Variants of a minibinder against the SWIRM domain of SWI3D

The binder covers a mostly helical patch on the SWIRM domain of Arabidopsis thaliana SWI3D, a subunit of the SWI/SNF complex. One target helix presents a cluster of aromatic rings, another presents a proline, a leucine and an arginine, and a loop near the N-terminus borders them. All structures and binding effects described here are computed predictions, not experimental findings.

Target sequence: HVVPNHCGWFSWEKIHPLEERSLPSFFNGKLEGRTSEVYREIRNWIMGKFHSNPNIQIELKDLTELEVGDSEAKQEVMEFLDYWGLINFHPFPPTDTG

Starting binder, 93 residues: SELERARASRERRRDLARFAKDIKVFQDRRAKAVGVSPRIIREHENKYDRYKKIFANPKVSDKKISRYFDEFLDAVIKGHKIVMRQKAKLAAQ

Modelled complex:
């Protein structure tokens, strides 16, 4: 899988300190159902879905089919991935066809 | 071994310096897209340039490299929050 240059820290198997600091609710032990393992499962599911069909933007509605994590947890992970360009990356603007 | 440790340290520092460079380019693009002020963008550019120089400096100890890496990550997260705050501000207009 190809990731943007600034995301060289990404690993399907590991969690980088940037991820831990960006999404602390998964790593502070305070919320039942939010763990590092749940984070990685949500992240990898969203990444896998985008890479299987990168012409389709991942949106919040697409996350309802994932049965791991509460809806807020899924949204937090999706927004993190979107900001960093790990999903929904558009190197060129789409042509306006109507 | 001592040789293996030295090679790993050089590779880590090279990777960190490249990371700081790439983050600067990325952060500039995100911040400009949502209209973050040029002054704030320049402040973050200068910060990332400084971390790049630190990571590339062989006189900085491995212990200090690890501490500067933590500080660098804090700067990266602050830059993310600035972009998201500006994006939310535009959406509220």
């Amino acid at each position: 899988h190809v990731v943007p240059n600034h995301c060289g820290w990404f690993s399907w198997e590991k969690i980088h300190p940037l991820e831990e600091r960006s999404l602390p609710s998964f790593f502070n032990g305070k919320l039942e159902g939010r763990t590092s393992e749940v984070y990685r499962e949500i992240r990898n599911w969203i990444m896998g879905k985008f890479h299987s069909n990168p012409n389709i933007q991942i949106e919040l509605k697409d996350l309802t089919e994932l049965e791991v994590g509460d809806s807020e947890a899924k949204q937090e992970v999706m927004e993190f991935l979107d900001y960093w360009g790990l999903i929904n990356f558009h190197p060129f603007p789409p042509t306006d066809t109507g | 071994s001592e040789l293996e440790r030295a090679r790993a340290s050089r590779e880590r520092r090279r990777d960190l310096a490249r990371f700081a460079k790439d983050i600067k380019v990325f952060q500039d693009r995100r911040a400009k897209a949502v209209g973050v002020s040029p002054r704030i963008i320049r402040e973050h550019e200068n910060k990332y340039d400084r971390y790049k120089k630190i990571f590339a400096n062989p006189k900085v100890s491995d212990k200090k490299i690890s501490r500067y890496f933590d500080e660098f990550l804090d700067a990266v997260i602050k830059g993310h929050k600035i972009v998201m705050r500006q994006k939310a501000k535009l959406a509220a207009q």

Binder helix 1 lies against target N5, H6, W9, Y83 and W84. Binder helix 3 runs from target P17, L18 and R21 across to the same Y83 and W84. Every mutation is in the binder, and each candidate is built on and compared with the incumbent, the best design so far.

The first candidate carries Q27I, replacing a helix 1 glutamine that hydrogen-bonds to target Y83. Per the model, Q27I probably lowers affinity for the target, and the starting design remains the incumbent. The isoleucine only grazes Y83. The cost may come from giving up a polar contact with little in return, or from placing a beta-branched residue in a helix.

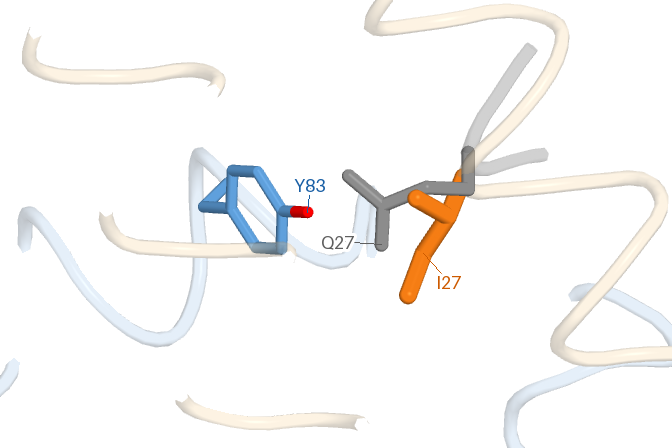
Q27I beside target Y83, with the old side chain in gray, the new one in orange and the target in blue. Each close-up shows one of several predicted models, with close polar atoms joined by dashes; the text follows the consensus of the predictions, so the two can differ.

Next is H80Y, on helix 3, where the histidine rests against target Y83. With this mutation, predicted affinity stays about where it was, so it is not kept. The tyrosine reaches target F80 as well as Y83, but the wider aromatic contact brings no evident benefit.

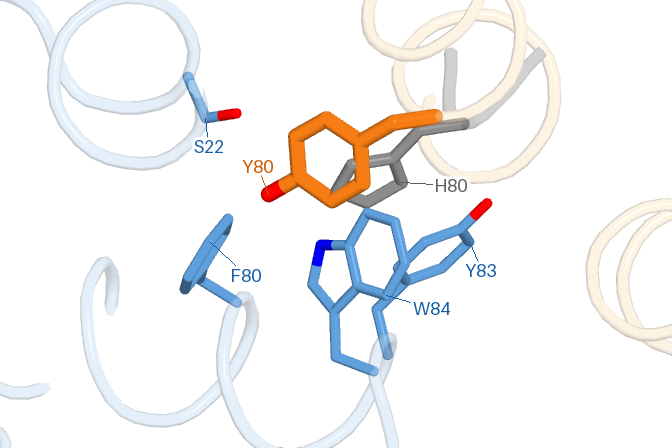
H80Y among target S22, F80, Y83 and W84.

D70Q removes the charge from a helix 3 aspartate that lies against target R21, forming a salt bridge and a backbone hydrogen bond. For this binder, D70Q is predicted to be roughly binding-neutral, and the incumbent stands. Glutamine keeps the backbone bond and trades the salt bridge for a side-chain hydrogen bond, which suggests that the charge is dispensable here.

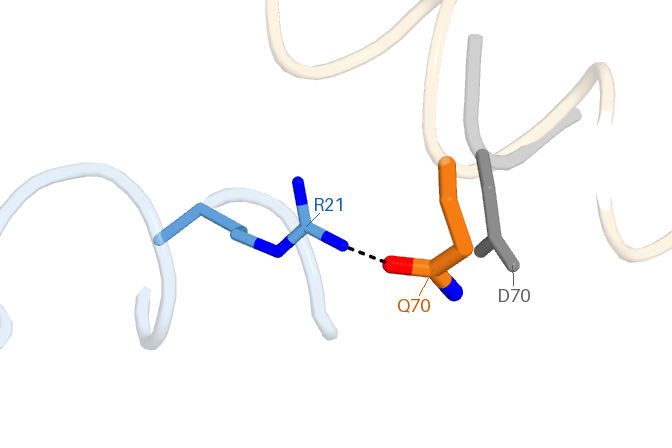
D70Q next to target R21.

F26N and F69T come together. Binder F26 sits among target H6, Y83 and W84, while binder F69 only brushes target H16. Per the model, the pair probably lowers affinity sharply, and it is dropped. The binder can no longer be placed reliably on the target. Losing the well-packed ring at position 26 is the likelier cause, though the two mutations are not separated.

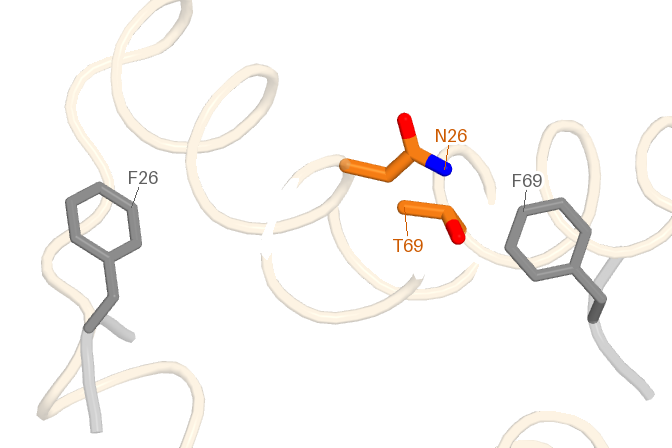
F26N and F69T, with the old binder laid onto the new pose and no target residue near enough to draw.

The next candidate combines R30V and I77W. Binder R30 leans on target Y83 and hydrogen-bonds to the backbone of D82 and Y83, and binder I77 touches target L18 and R21. With both in place, affinity is expected to stay put, so neither is kept. The valine still meets Y83 but makes no hydrogen bonds, and the tryptophan lies on target R21 and S22. A loss and a gain may cancel, or both effects may be small.

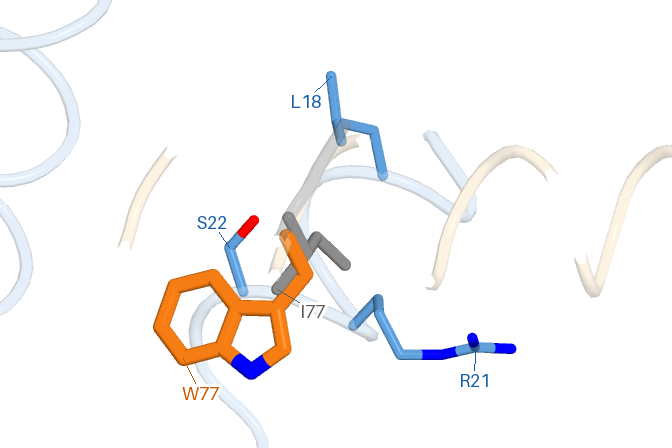
I77W with target L18, R21 and S22.

R30Y, V76W and H80I all face the aromatic cluster, where binder R30 bonds to the target backbone, V76 touches target W84 and H80 touches target Y83. For this binder, the combination is predicted to hinder binding severely, and it is discarded. The new tyrosine extends to target F92 and P93, and the isoleucine meets Y83 and W84, but the tryptophan finds no stable partner. Hydrogen bonds from binder positions 27, 30 and 70 disappear. Tryptophan may be too bulky for the valine's place, although no single mutation can be blamed.

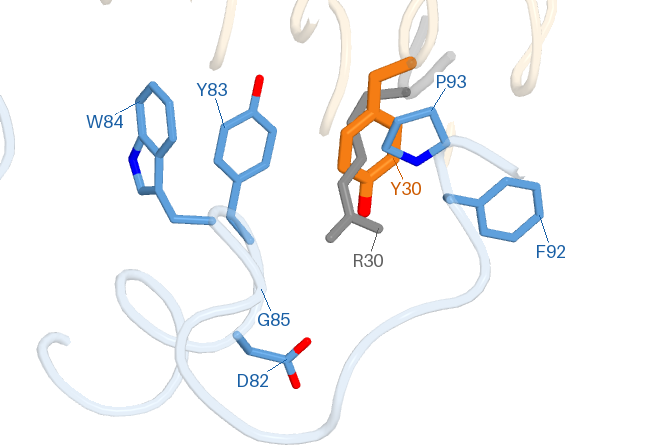
R30Y near target D82, Y83, W84, F92 and P93.

R30K, F69Q and H80M replace the backbone-bonding arginine, the phenylalanine at the edge of target H16 and the histidine on target Y83. Per the model, the set probably boosts affinity slightly, and this candidate becomes the incumbent. The lysine retains the bond to the Y83 backbone, the glutamine stays peripheral, and the methionine touches target F80 and Y83. Binder F19 and M84 also pick up target W84 and Y83, respectively. A flexible methionine may fit the rings well, but the gain belongs to the set as a whole.

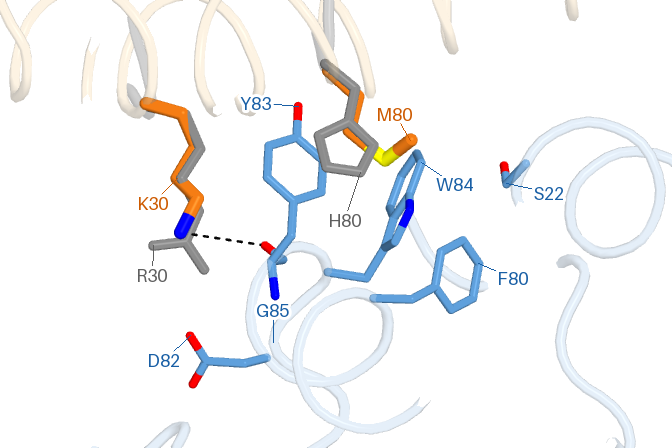
R30K and H80M with target S22, F80, D82, Y83 and W84.

D70E lengthens the acidic side chain that still forms a salt bridge with target R21. After this mutation, modelled affinity hardly moves, and the incumbent is unchanged. The glutamate makes only glancing contact with R21, another sign that this salt bridge contributes little.

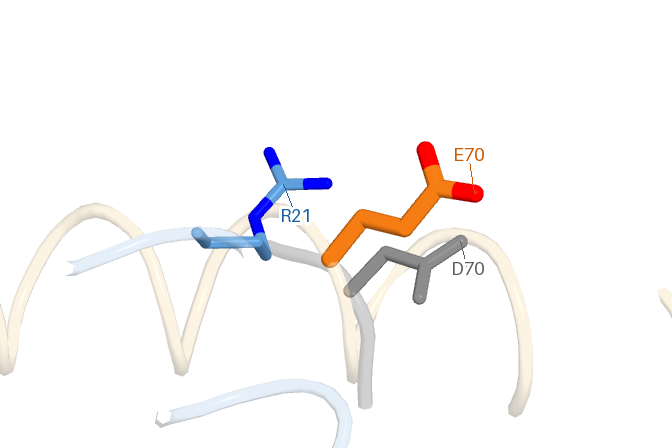
D70E beside target R21.

F26S, on its own, replaces the ring that contacts target H6, Y83 and W84. For this binder, F26S is predicted to hinder binding, and it is not kept. Serine touches H6 and hydrogen-bonds to it but reaches neither Y83 nor W84, and binder K30 loses its bond to the Y83 backbone. A small polar group apparently cannot stand in for a ring that spans the target's loop and aromatic helix.

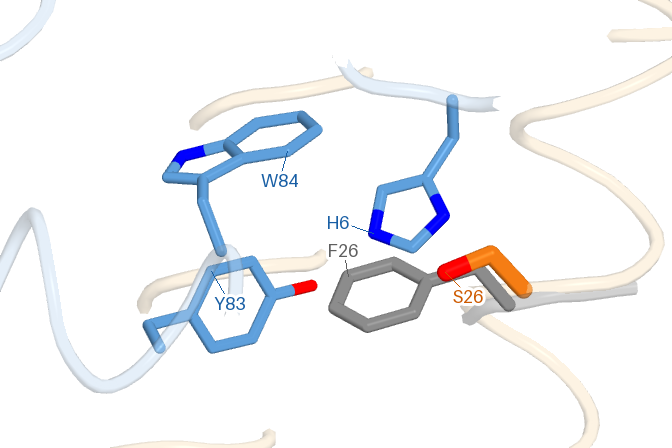
F26S facing target H6, Y83 and W84.

D74Q neutralizes the other binder aspartate paired with target R21. With this change, affinity is expected to hold about level, so the aspartate stays. Glutamine rests against R21, and binder D70 exchanges its own salt bridge for a backbone hydrogen bond. Packing and neutral hydrogen bonding seem able to serve this arginine about as well as charge pairing.

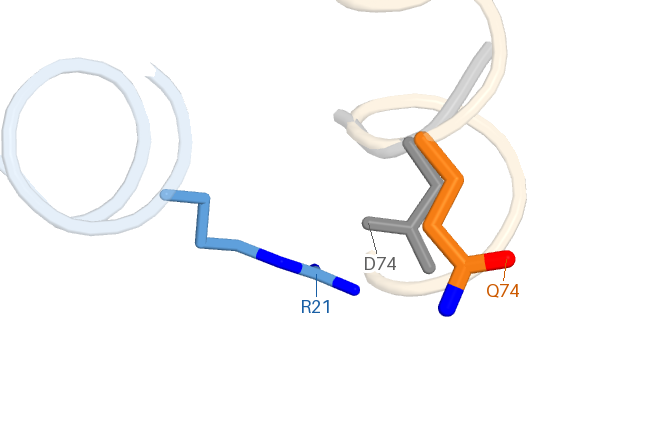
D74Q alongside target R21.

D70A cuts an aspartate that is salt-bridged to target R21 back to a methyl side chain. Per the model, D70A probably boosts affinity, and it joins the incumbent. Alanine scarcely reaches R21, while binder M84 gains contact with target E79. These contacts do not readily explain the improvement. Since glutamine and glutamate make little difference here, the benefit may come from alanine's combination of small size and strong helix preference.

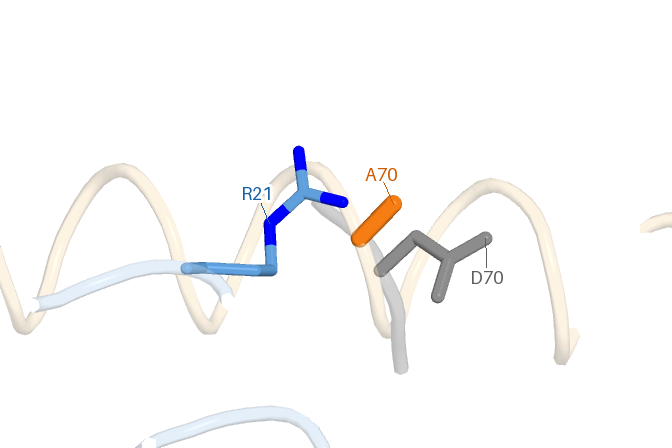
D70A next to target R21.

Q27E, K30W and L73R are tried together. Binder Q27 and K30 both hydrogen-bond to target Y83, and binder L73 nestles among target P17, L18 and R21. With these mutations, predicted affinity falls steeply, and none is carried forward. No dependable bound arrangement emerges. Putting an arginine into a nonpolar contact beside target R21 is a plausible cause, but the helix 1 changes could matter as much.

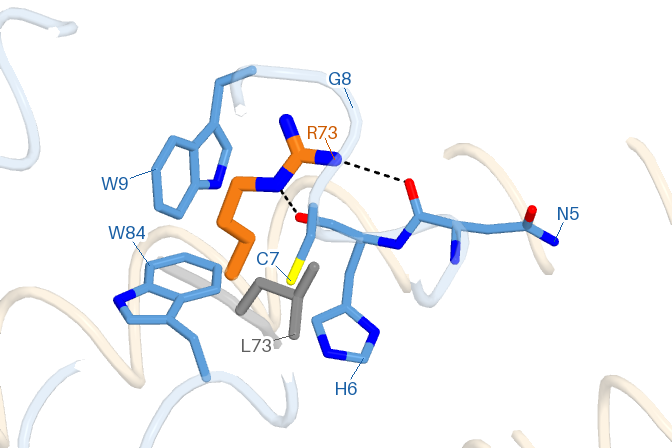
L73R, with the old binder laid onto the new pose and target N5, H6, C7, G8, W9 and W84 drawn.

Another candidate pairs I23L with A70W. Binder I23 contacts target W84, and A70 is at the fringe of target R21. For this binder, the pair is predicted to hinder binding, and the incumbent holds. The leucine adds target H6 and the tryptophan lies against R21, but binder F19 loses target W84, binder D22 loses H6 and binder L73 loses P17. Either new side chain may be making its contacts at the expense of its neighbours.

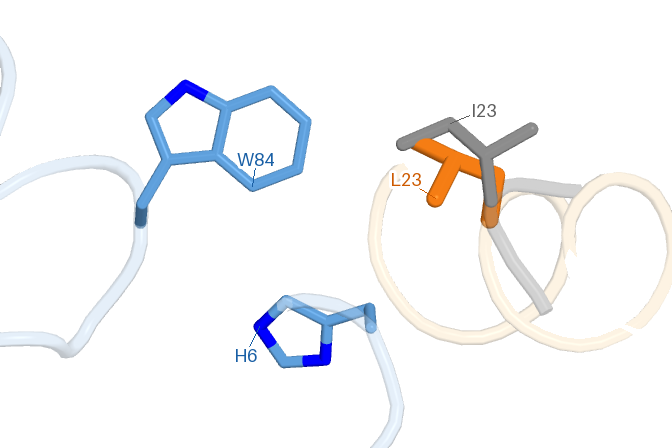
I23L with target H6 and W84.

D22E extends a helix 1 aspartate that touches target H6. With the longer acid, computed affinity stays much the same, and the mutation is set aside. Glutamate reaches target N5 too, while binder F19 slips off H6 and binder M84 off target E79, perhaps offsetting the added contact.

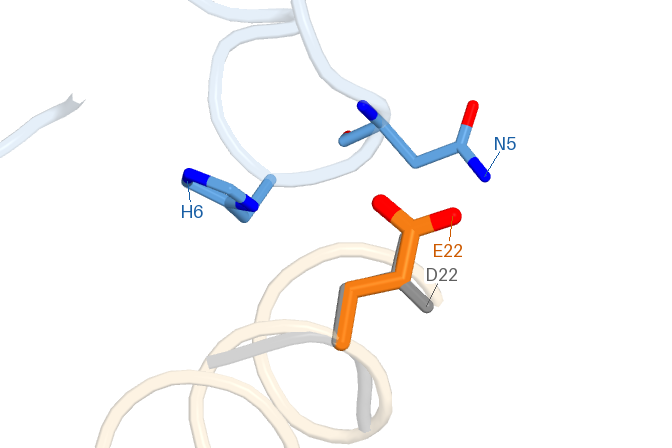
D22E beside target N5 and H6.

K87Y replaces a lysine near the end of helix 3 that forms a salt bridge with target D82 in the incumbent. For this binder, K87Y is predicted to be about binding-neutral, so the lysine stays. The tyrosine has no lasting contact with the target, while binder R29 picks up target P91, F92 and P93. Either the salt bridge is worth little or those contacts compensate.

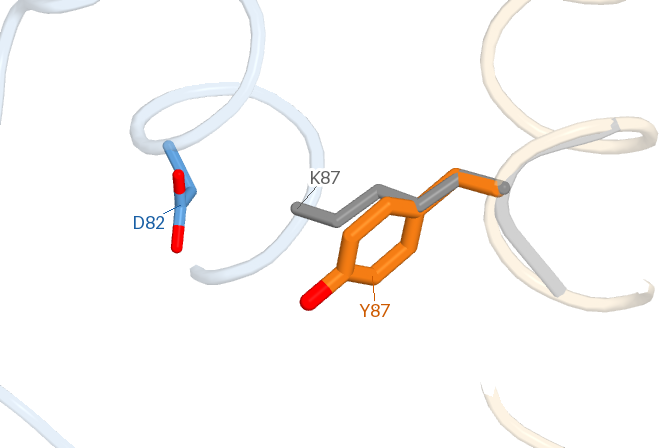
K87Y near target D82.

D22L and Q27W replace two polar residues on helix 1, the aspartate against target H6 and the glutamine bonded to target Y83. Per the model, the pair probably boosts affinity slightly, and both enter the incumbent. Leucine covers target N5 and H6, whereas tryptophan settles on no target residue. The position 27 hydrogen bond is thus apparently not essential. Nonpolar packing on the loop may outweigh its loss, but neither mutation is tested alone.

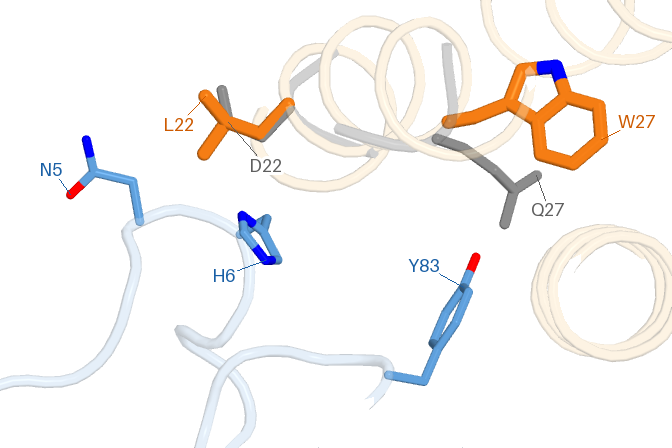
D22L and Q27W with target N5, H6 and Y83.

L22E, I23V and I77V alter the leucine on target N5 and H6, the isoleucine on target W84, and the isoleucine on target L18, R21 and S22. With all three, affinity is expected to stay put, and the incumbent is retained. Positions 22 and 23 of the binder keep their partners, while V77 no longer reaches L18. Binder F19 now touches that leucine, which may compensate, and binder K87 loses its salt bridge.

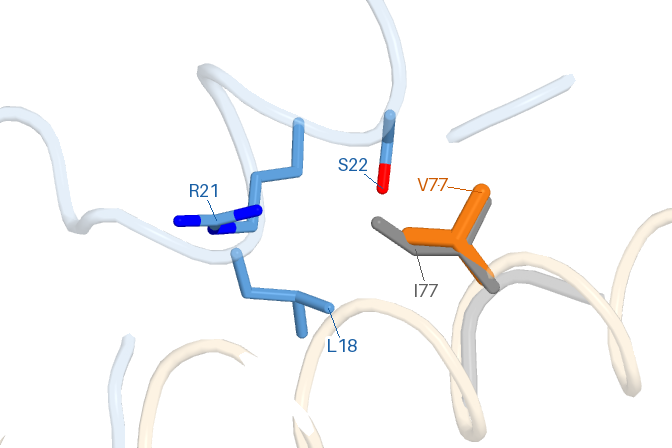
I77V facing target L18, R21 and S22.

The best design overall carries D22L, Q27W, R30K, F69Q, D70A and H80M. It is predicted to bind far better than the starting design, and its interface is modelled with confidence.

Final sequence: SELERARASRERRRDLARFAKLIKVFWDRKAKAVGVSPRIIREHENKYDRYKKIFANPKVSDKKISRYQAEFLDAVIKGMKIVMRQKAKLAAQ

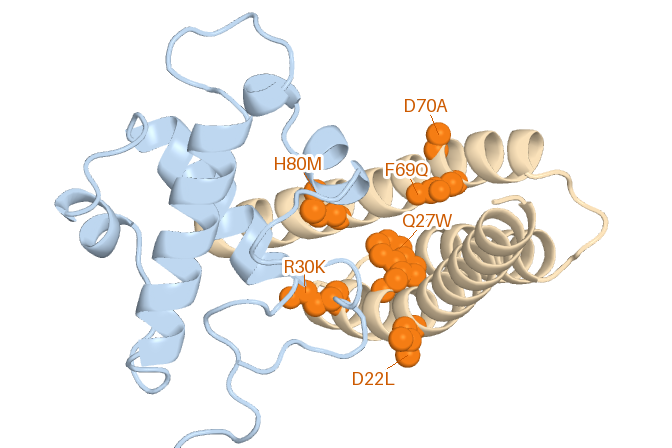
The whole final complex, with the target in pale blue, the binder in pale orange and side chains that differ from the start as orange spheres.

The predictions favor a largely nonpolar binder face wrapped around target Y83 and W84. On helix 1, the clearest preference is for a ring at position 26, where phenylalanine links those residues with target H6. Binder F19 covers target W9 and W84, I23 adds a branched aliphatic contact with W84, L22 lies on the loop, and K30 offers a long hydrogen-bond donor to the Y83 backbone. On helix 3, compact V76 meets target W84, binder M80, V83 and M84 gather around target Y83, and aliphatic L73 and I77 cover target L18 and R21.

Charge pairing appears to matter less. The salt bridges from binder D74 and K87 can each be replaced with little predicted effect, and position 70 does best with alanine among the residues tried. The predictions disfavor small polar residues at binder position 26 and isoleucine at 27. They also suggest caution with bulk at 76, charge at 73, and leucine at 23 combined with tryptophan at 70, though these warnings rest on candidates carrying several mutations at once.